# Minibinder replacements against an Actinomycetes Tat pathway signal sequence protein

The target is the Tat (twin-arginine translocation) pathway signal sequence protein from Actinomycetes, possibly one domain of it.

Target sequence: MGRFGRRGFFAASLGVAGIALSGCFRQAQTDPAAVADALRSAVTAMPEHLDGEVQFQDSFSAGTTIGGVLTLAGSSSYEVADSLHAVLETIIRTYVDQPGTDTAFVRVEGHPSGDAATRVLAADIIPAASGANVTTDDLAEFYGI

Starting binder sequence: QKKKKINEAQRLFLEDEIREIIANNPRGSDDFYKDLMDLYQNFGDQFGLSEDEFLELVKDLLSRI

Modelled complex:
């Protein structure tokens, strides 16, 4: 078993450090509320965002999930897809800056104002390596983060 | 709150998530129920559904699959 920097730790055997035999075996840990606040704040600040919120669910049964149903700038699915690209890039830039985060599913989608039936899902515009579900790893690959 | 209309995107999102919960959990398990409650609390309630309206959505979907 340990705590200070990255996710785990150090020394059980006390060892390692011999940091006086008290353990600093700490890892960086995910703070789900901080992640949720960061994602929501970043997306809400975007000019492409018109309504709706991004949510982060660390213990959701489908796995750790970034989700959201957003009203985005654009009057067609093509224009909304451009807005969703901007949102997804912002999401992954924000997410990778949070300490201790691991791969999450991405279930974020957009629709134009006044036409909720015209949905653009992340899976419509981002290739998924596993084929079924977009992940934060897929976003990082796609956007070069 | 009692009756609120969710838009079509919100409804389809919830149905997609319910299908994932069904796919990932044995029906009737503690995890199945917990994850439905989490879905309601984190998305359904935020969209403006009452718990009864959310449960009707779940029931309708289960009757179709």
């Amino acid at each position: 078993m340990g705590r200070f920097g990255r996710r785990g730790f150090f020394a059980a055997s006390l060892g390692v450090a011999g940091i006086a035999l008290s353990g600093c075996f700490r890892q960086a840990q995910t703070d789900p509320a901080a992640v949720a606040d960061a994602l929501r704040s970043a997306v809400t600040a975007m000019p492409e965002h018109l309504d709706g919120e991004v949510q982060f669910q660390d213990s959701f049964s489908a796995g750790t999930t970034i989700g959201g149903v957003l009203t985005l700038a654009g009057s067609s699915s093509y224009e909304v897809a451009d807005s969703l690209h901007a949102v997804l890039e912002t999401i992954i830039r924000t997410y990778v800056d949070q300490p201790g985060t691991d791969t999450a599913f991405v279930r974020v989608e957009g629709h134009p104002s006044g036409d909720a039936a015209t949905r653009v899902l992340a899976a419509d515009i981002i290739p998924a390596a596993s084929g079924a579900n977009v992940t934060t790893d897929d976003l990082a690959e796609f956007y070069g983060i | 709150q009692k009756k609120k209309k969710i838009n079509e995107a919100q409804r389809l999102f919830l149905e997609d998530e319910i299908r994932e919960i069904i796919a990932n959990n044995p029906r009737g398990s503690d995890d199945f129920y917990k994850d439905l409650m989490d879905l309601y609390q984190n998305f359904g309630d935020q969209f403006g559904l009452s718990e009864d309206e959310f449960l009707e959505l779940v029931k309708d979907l289960l009757s179709r699959i």

All structures and binding effects here are computed predictions, plausible but not measured.

## Round 1: p.Glu20Met + p.Asn42Thr

The pair ranks better than the starting design. In binder helix 1, Glu20 has no stable partner, whereas Met20 rests against target Arg107. In helix 2, Thr42 keeps the contact with target Gln57 and adds Gln55. Extra packing at either site may explain the gain, and both replacements carry forward.

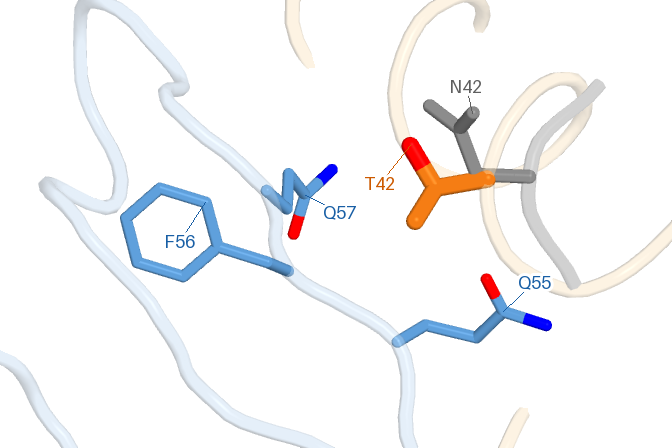
The p.Asn42Thr site, with the old side chain gray, the new one orange and target Gln55, Phe56 and Gln57 blue. Throughout, dashed lines are the polar contacts of just the one model drawn; the text follows the consensus of the predictions, so the two can differ.

## Round 2: p.Asp16Phe + p.Met20Leu + p.Thr42Ile + p.Phe47Leu

This set is predicted to destabilize the complex greatly relative to the best design so far, and the binder cannot be placed reliably. Phenylalanine cannot reproduce the salt bridge from binder Asp16 to target Arg119. That is one possible cause, but the side chains meeting target Arg107, Gln55, Gln57 and Val69 also change.

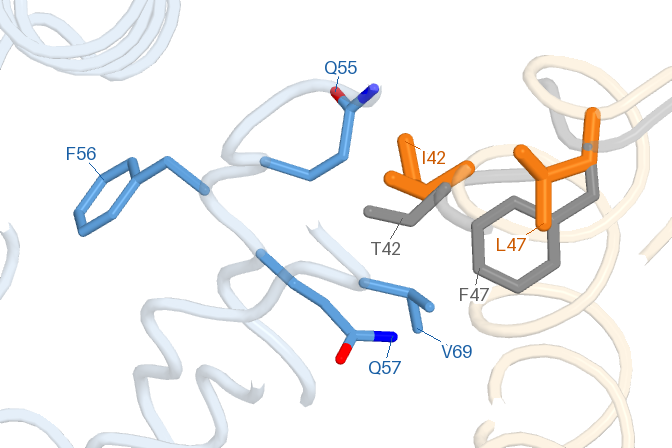
Replacements p.Thr42Ile + p.Phe47Leu, overlaid on the earlier pose near target Gln55, Gln57 and Val69.

## Round 3: p.Glu8Met + p.Ala9Lys + p.Asn24Asp + p.Asp31Tyr

The variant ranks far worse, and its pose is uncertain. Binder Ala9 in helix 1 nestles against target His111, Ala116 and Arg119, with a backbone-to-backbone hydrogen bond to Ala116. A long, positive lysine may fit poorly there. The other replacements alter residues touching target Ala116, Ala117, Phe60 and, marginally, Ser61.

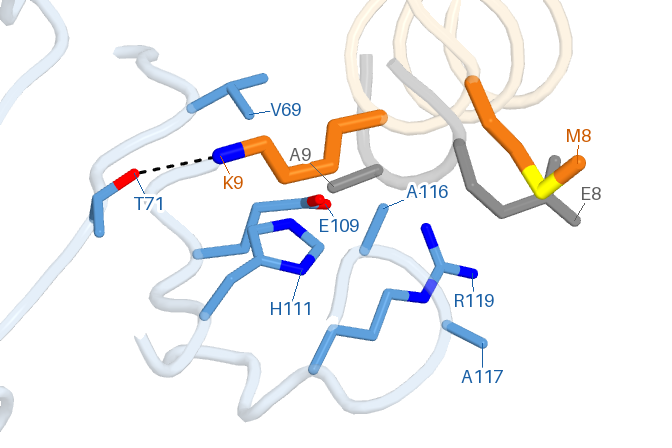
Binder p.Glu8Met + p.Ala9Lys beside target His111, Ala116, Ala117 and Arg119.

## Round 4: p.Asp31Glu + p.Asp38Met

Strong destabilization is predicted for this helix 2 pair. Binder Asp31 leans on target Phe60, but Glu31 finds no lasting partner. Met38 lies against target Gln57 and Ser59, where Asp38 made a backbone hydrogen bond to Gln57. Packing on target Ala116, Arg107 and Ser61 also thins, suggesting a shift of the whole binder.

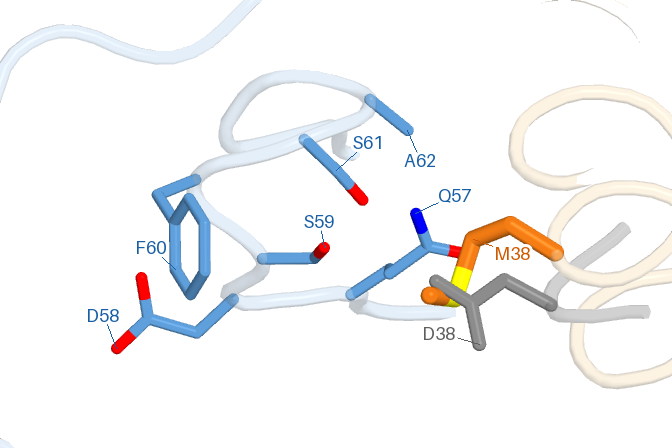
Binder p.Asp38Met with target Gln57, Ser59 and Phe60.

## Round 5: p.Leu39Phe + p.Thr42His

The design ranks much worse. Binder position 39, in helix 2, only grazes target Gln57 with either side chain. His42 keeps target Gln57 but loses Gln55, and binder Phe13 leaves target Arg107. The rings appear to add bulk without useful packing.

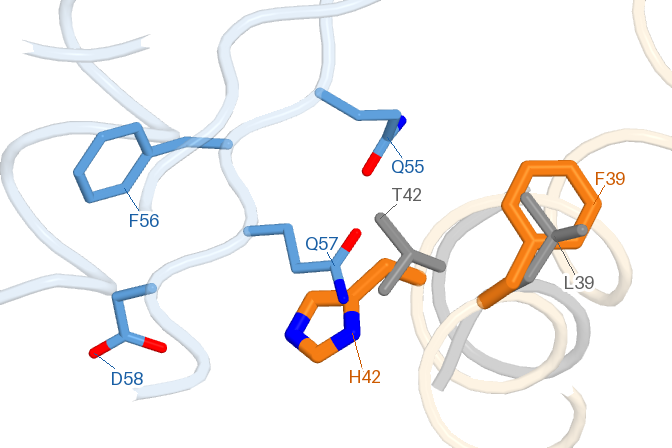
Binder p.Leu39Phe + p.Thr42His facing target Gln55 and Gln57.

## Round 6: p.Glu8Ile + p.Glu17Lys

These helix 1 replacements are predicted to destabilize the complex severely. Binder Ile8 retains the contacts with target Ala116 and Ala117, but Lys17 turns a salt bridge with target Arg107 into a meeting of positive charges, a likely penalty. Binder Gln46 gains a hydrogen bond to target Glu53, while the backbone bond to target Ala116 and packing on Glu109 and Ser61 are lost.

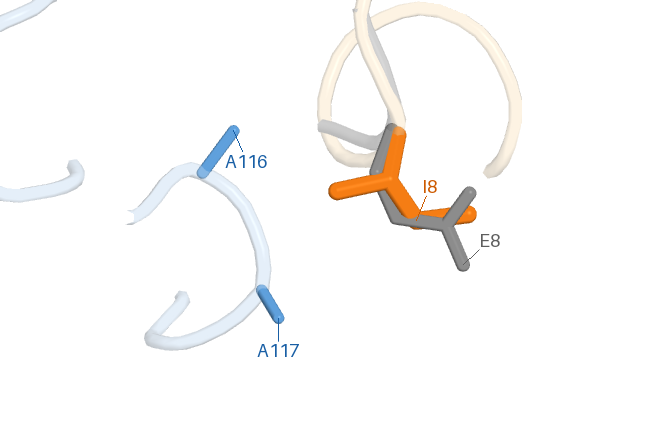
Binder p.Glu8Ile next to target Ala116 and Ala117.

## Round 7: p.Glu8Tyr + p.Glu17Asp + p.Asp35Phe + p.Thr42Leu

The combination ranks far worse. Binder Asp17 preserves the salt bridge to target Arg107. In helix 2, Phe35 still touches target Ser61 but gives up the aspartate's hydrogen bonds to Ser59 and Ser61, which is plausibly costly. Binder Tyr8 also loses target Ala116, Leu42 loses target Gln55, and Ala9 loses its backbone bond, so the cause may be shared.

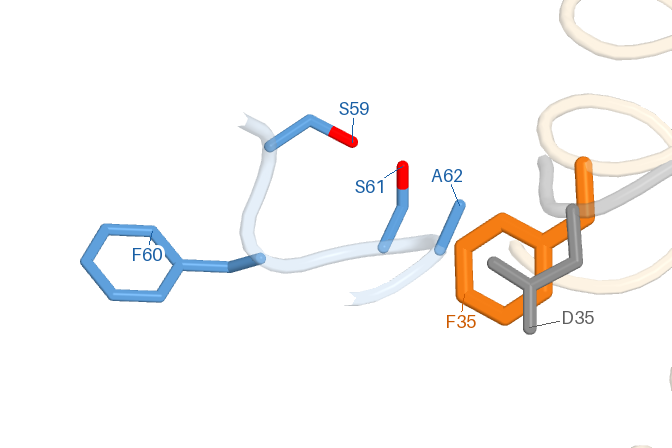
Binder p.Asp35Phe at the target loop from Ser59 to Ala62.

## Round 8: p.Thr42Leu + p.Phe43Tyr

This pair is predicted to stabilize the complex and joins the best design so far. Binder Leu42 here keeps target Gln55 and Gln57 and adds a backbone hydrogen bond to Gln55. Its neighbor Tyr43 retains target Gln55 but drops Gln57 and Gly67.

Elsewhere, binder Glu17 and Asp31 gain packing on target Arg107 and Ser61 respectively, and Gln46 bonds to the backbone of target Glu53, although binder Phe13 leaves target Arg107. The benefit may come from how the helices settle, and neither replacement can be credited alone.

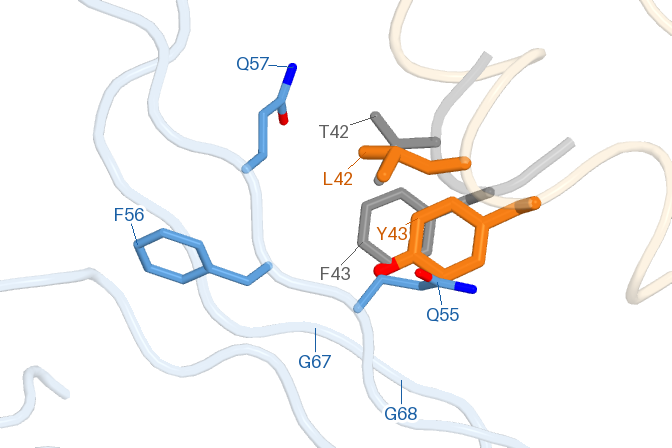
Binder p.Thr42Leu + p.Phe43Tyr against target Gln55, Gln57 and Gly67.

## Round 9: p.Asn7Val + p.Glu17Lys

The result ranks far worse, with no dependable pose. Binder Asn7, in the loop before helix 1, normally touches target Ala116, and Glu17 pairs with target Arg107. A second setback with Lys17 supports charge repulsion as a reason, though neither round isolates it.

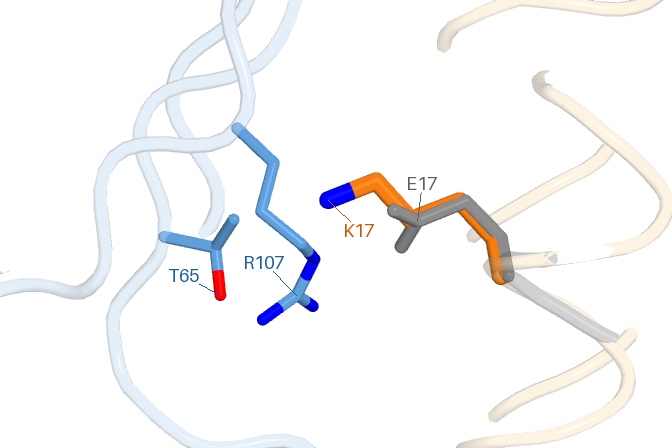
Replacement p.Glu17Lys, overlaid on the earlier pose near target Thr65 and Arg107.

## Round 10: p.Ala9Val + p.Leu12Gln + p.Phe13Tyr + p.Asn25Phe

A large destabilization is predicted, and the new contacts cannot be assigned. Branched valine may crowd the site of binder Ala9. Gln12 and Tyr13 add polarity where binder Leu12 meets target Arg119 and Phe13 covers target Val69 and Glu109. Binder Asn25, in a loop, only brushes target Ser61 beforehand.

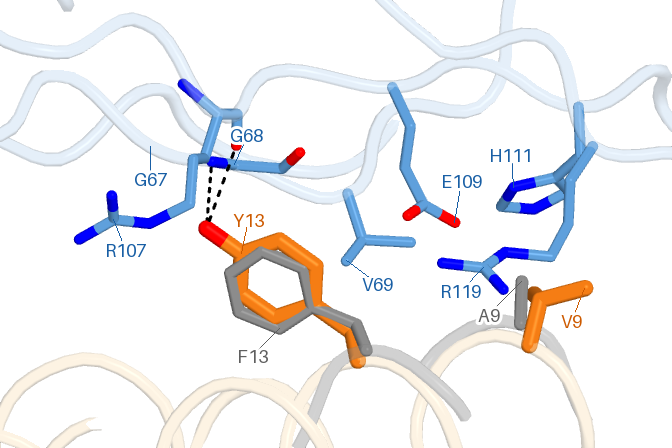
Binder p.Ala9Val + p.Phe13Tyr among target Val69, Glu109, His111 and Arg119.

## Round 11: p.Ala9Trp + p.Asn25Leu + p.Asp35Ile + p.Tyr43Thr

This design ranks much worse and lacks a trustworthy placement. Tryptophan is probably too large for the space binder Ala9 fills by target His111, and the Ile35 side chain cannot hydrogen-bond to target Ser61. Removing the binder's Tyr43 ring from target Gln55, or changing its loop residue Asn25, could contribute.

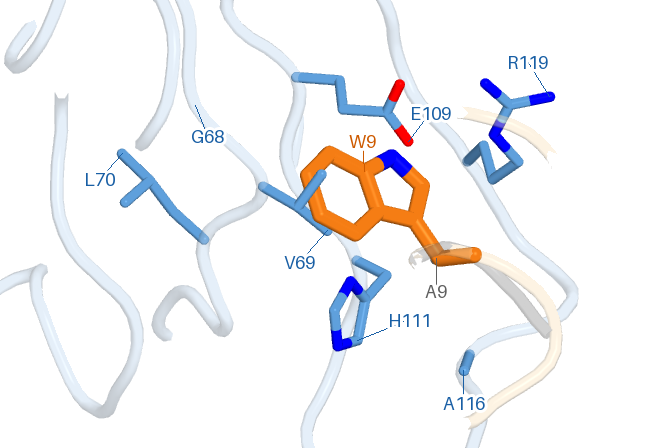
Replacement p.Ala9Trp, superposed on the earlier pose by target His111, Ala116 and Arg119.

## Round 12: p.Glu17Met + p.Met20Val + p.Asn24His + p.Phe47Trp

The set ranks better, and all four replacements carry forward. Binder Met17 gives up the salt bridge but still lies along target Arg107 and now reaches Phe60. Val20 keeps target Arg107, Trp47 keeps target Val69, and His24 meets target Ala62 where Asn24 had no consistent partner.

Binder Phe13 regains target Arg107, and Lys34 bonds to the backbone of target Ser59. On the other hand, binder Gln46 leaves target Glu53, and Asp16 nears the like-charged target Glu109. Broader coverage of the target's Ser59 to Ala62 loop may outweigh these costs.

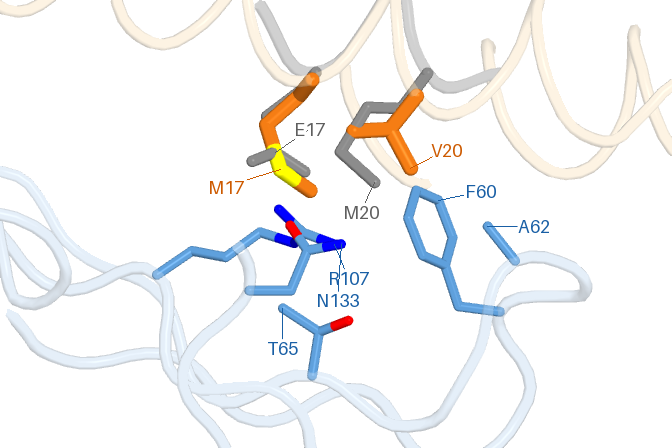
Binder p.Glu17Met + p.Met20Val near target Phe60, Ala62 and Arg107.

## Round 13: p.Leu12Lys + p.His24Asn

The complex is predicted to be far less stable, and its geometry is unresolved. Lys12 puts a positive charge where binder leucine rests on target Arg119, which may be repulsive. Restoring Asn24 may also sacrifice the histidine's contact with target Ala62.

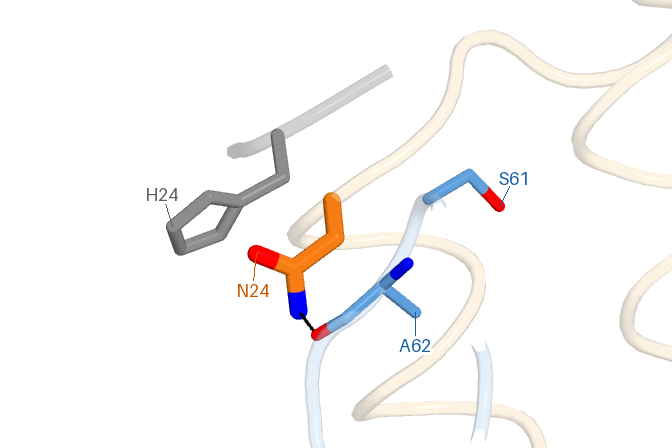
Binder p.His24Asn alongside target Ser61 and Ala62.

## Round 14: p.Glu8Tyr + p.Asp35Ser

The pair ranks far worse, without a credible pose. Binder Asp35 hydrogen-bonds to the side chain of target Ser61 and the backbone of Ser61 and Ala62, a network that short, neutral serine probably cannot sustain. Tyr8 may also disturb the fit that Glu8 has against target Ala116 and Ala117.

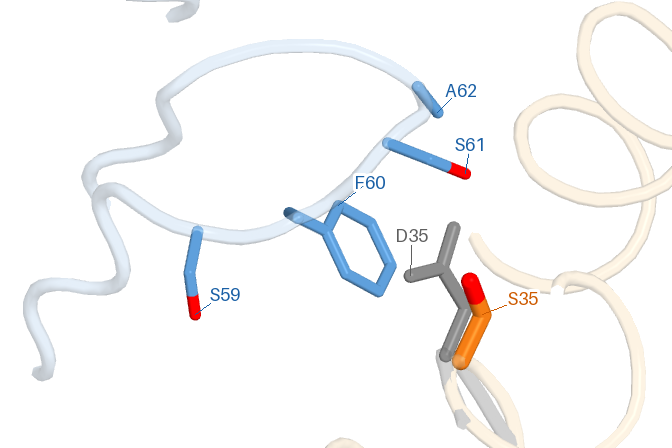
Replacement p.Asp35Ser, laid onto the earlier pose at target Ser61 and Ala62.

## Round 15: p.Gln10Leu + p.Leu12Ala + p.Asp31Arg + p.Asp35Arg

These replacements are predicted to destabilize the complex sharply, leaving the binder's position unclear. Long, positive arginines seem poor substitutes for the compact aspartates at target Ser61. In helix 1, Ala12 offers less surface to target Arg119, and Leu10 changes a partner of target Val69.

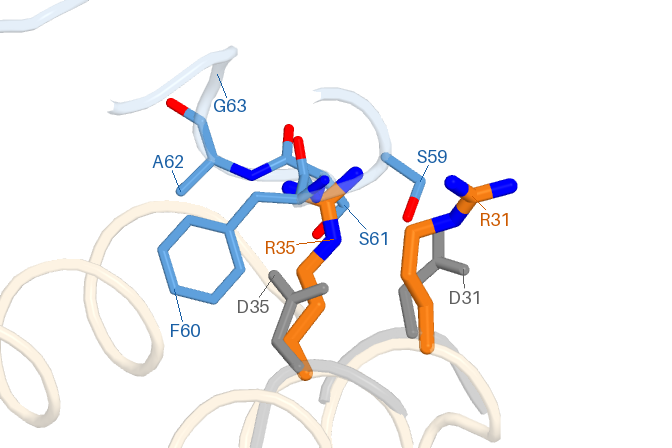
Replacements p.Asp31Arg + p.Asp35Arg, overlaid on the earlier pose near target Phe60, Ser61 and Ala62.

## Round 16: p.Ala9Leu + p.Asp31Glu + p.Lys34Pro + p.Leu42Ile

The variant ranks much worse and yields no reliable contacts. Leucine may overfill the binder's Ala9 site, and proline may distort helix 2 where Lys34 bonds to the backbone of target Ser59. The subtler changes at positions 31 and 42 affect partners of target Ser61, Gln55 and Gln57 and cannot be ruled out.

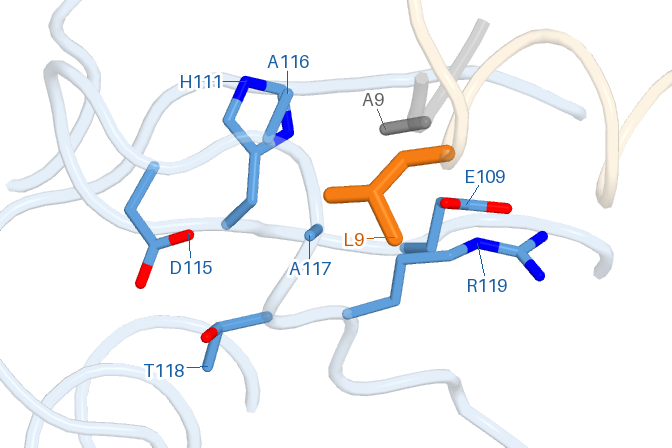
Replacement p.Ala9Leu, superposed on the earlier pose beside target His111, Ala116 and Arg119.

## Round 17: p.Leu12Glu + p.Met17Glu

The ranking is essentially unchanged, so the best design so far stays. Binder Glu12 and Glu17 keep their packing on target Arg119 and Arg107 respectively, and each adds a salt bridge. Binder Asp16 moves clear of target Glu109, but position 17 loses target Phe60 and Phe13 loses target Arg107. Charge pairing and nonpolar packing seem to trade about evenly.

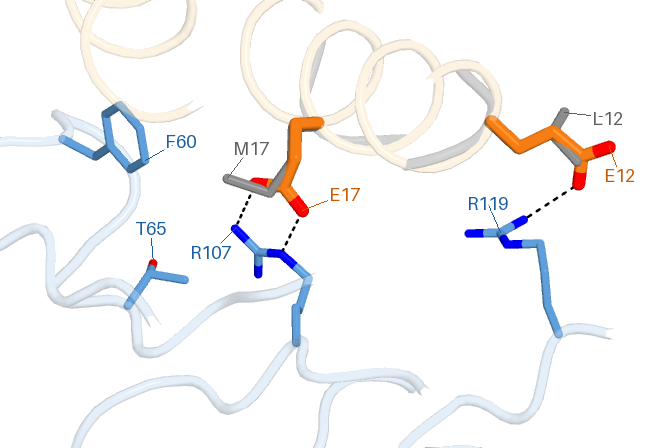
Binder p.Leu12Glu + p.Met17Glu with target Phe60, Arg107 and Arg119.

## Round 18: p.Glu8Ser + p.Lys34Leu + p.Asp35Ile + p.Tyr43Thr

Heavy destabilization is predicted, and no clear pose emerges. The binder's Leu34 and Ile35 side chains cannot hydrogen-bond to target Ser59, Ser61 or Ala62, a likely liability. Smaller Ser8 and Thr43 may also reduce packing around target Ala116 and Gln55.

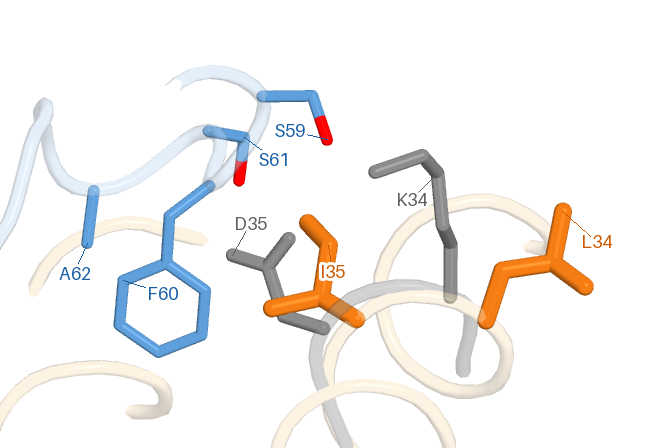
Replacements p.Lys34Leu + p.Asp35Ile, laid onto the earlier pose along target Ser59 to Ala62.

## Round 19: p.Asp35His + p.Tyr43Phe

This pair ranks far worse. Binder Phe43 touches target Gln55 and Gly67 just as tyrosine does. His35 still hydrogen-bonds to target Ser61 but loses Phe60 and the backbone bond to Ala62, and binder Met17, His24 and Asp31 all release that loop. This points to position 35, although the replacement is not tested alone.

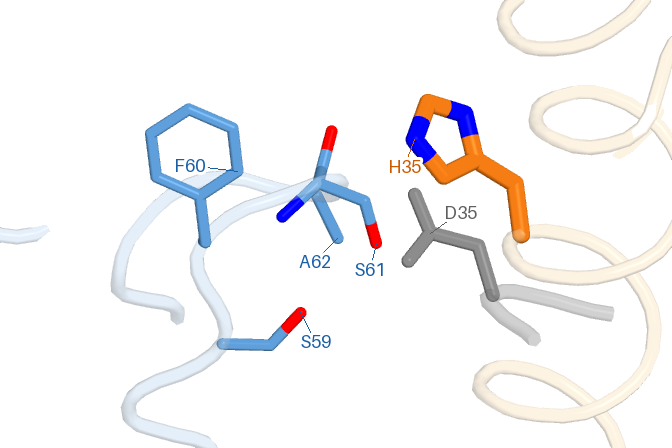
Binder p.Asp35His facing target Phe60, Ser61 and Ala62.

## The final design and what the target wants

The overall best design comes from round 12 and ranks far better than the start, with a confidently predicted interface. Relative to the starting binder, it carries p.Glu17Met + p.Glu20Val + p.Asn24His + p.Asn42Leu + p.Phe43Tyr + p.Phe47Trp.

Final binder sequence: QKKKKINEAQRLFLEDMIRVIIAHNPRGSDDFYKDLMDLYQLYGDQWGLSEDEFLELVKDLLSRI

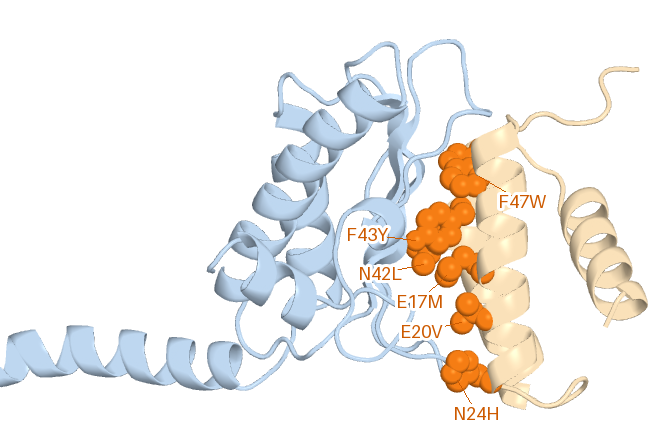
The final complex, with the target pale blue, the binder pale orange and side chains that differ from the start as orange spheres.

Every round combines replacements, so preferences at single positions are inferences. At the target's Ser59 to Ala62 loop, the predictions favor hydrogen bonds from binder Asp35, supported by Asn25 and Lys34, with Met17, Ile21, His24 and Asp31 packed around them. At target His111 and Ala116, they favor a small binder Ala9 that lets the backbones meet. Every variant that replaces Asp35 or enlarges Ala9 ranks far worse.

Target Arg119 and Arg107 appear to accept either nonpolar or acidic partners at binder positions 12 and 17, with binder Asp16 pairing with the former and methionine or valine at position 20 resting on the latter. Along the target strands, the favored design sets aromatic Phe13 and Trp47 on target Val69, Leu42 on target Gln55 and Gln57, and Tyr43 on target Gln55 and Gly67.

The predictions argue against lysine facing either target arginine, bulk at binder position 9 and giving up the aspartate at position 35. They favor keeping Ala9 and Asp35 while extending the packing along both helices.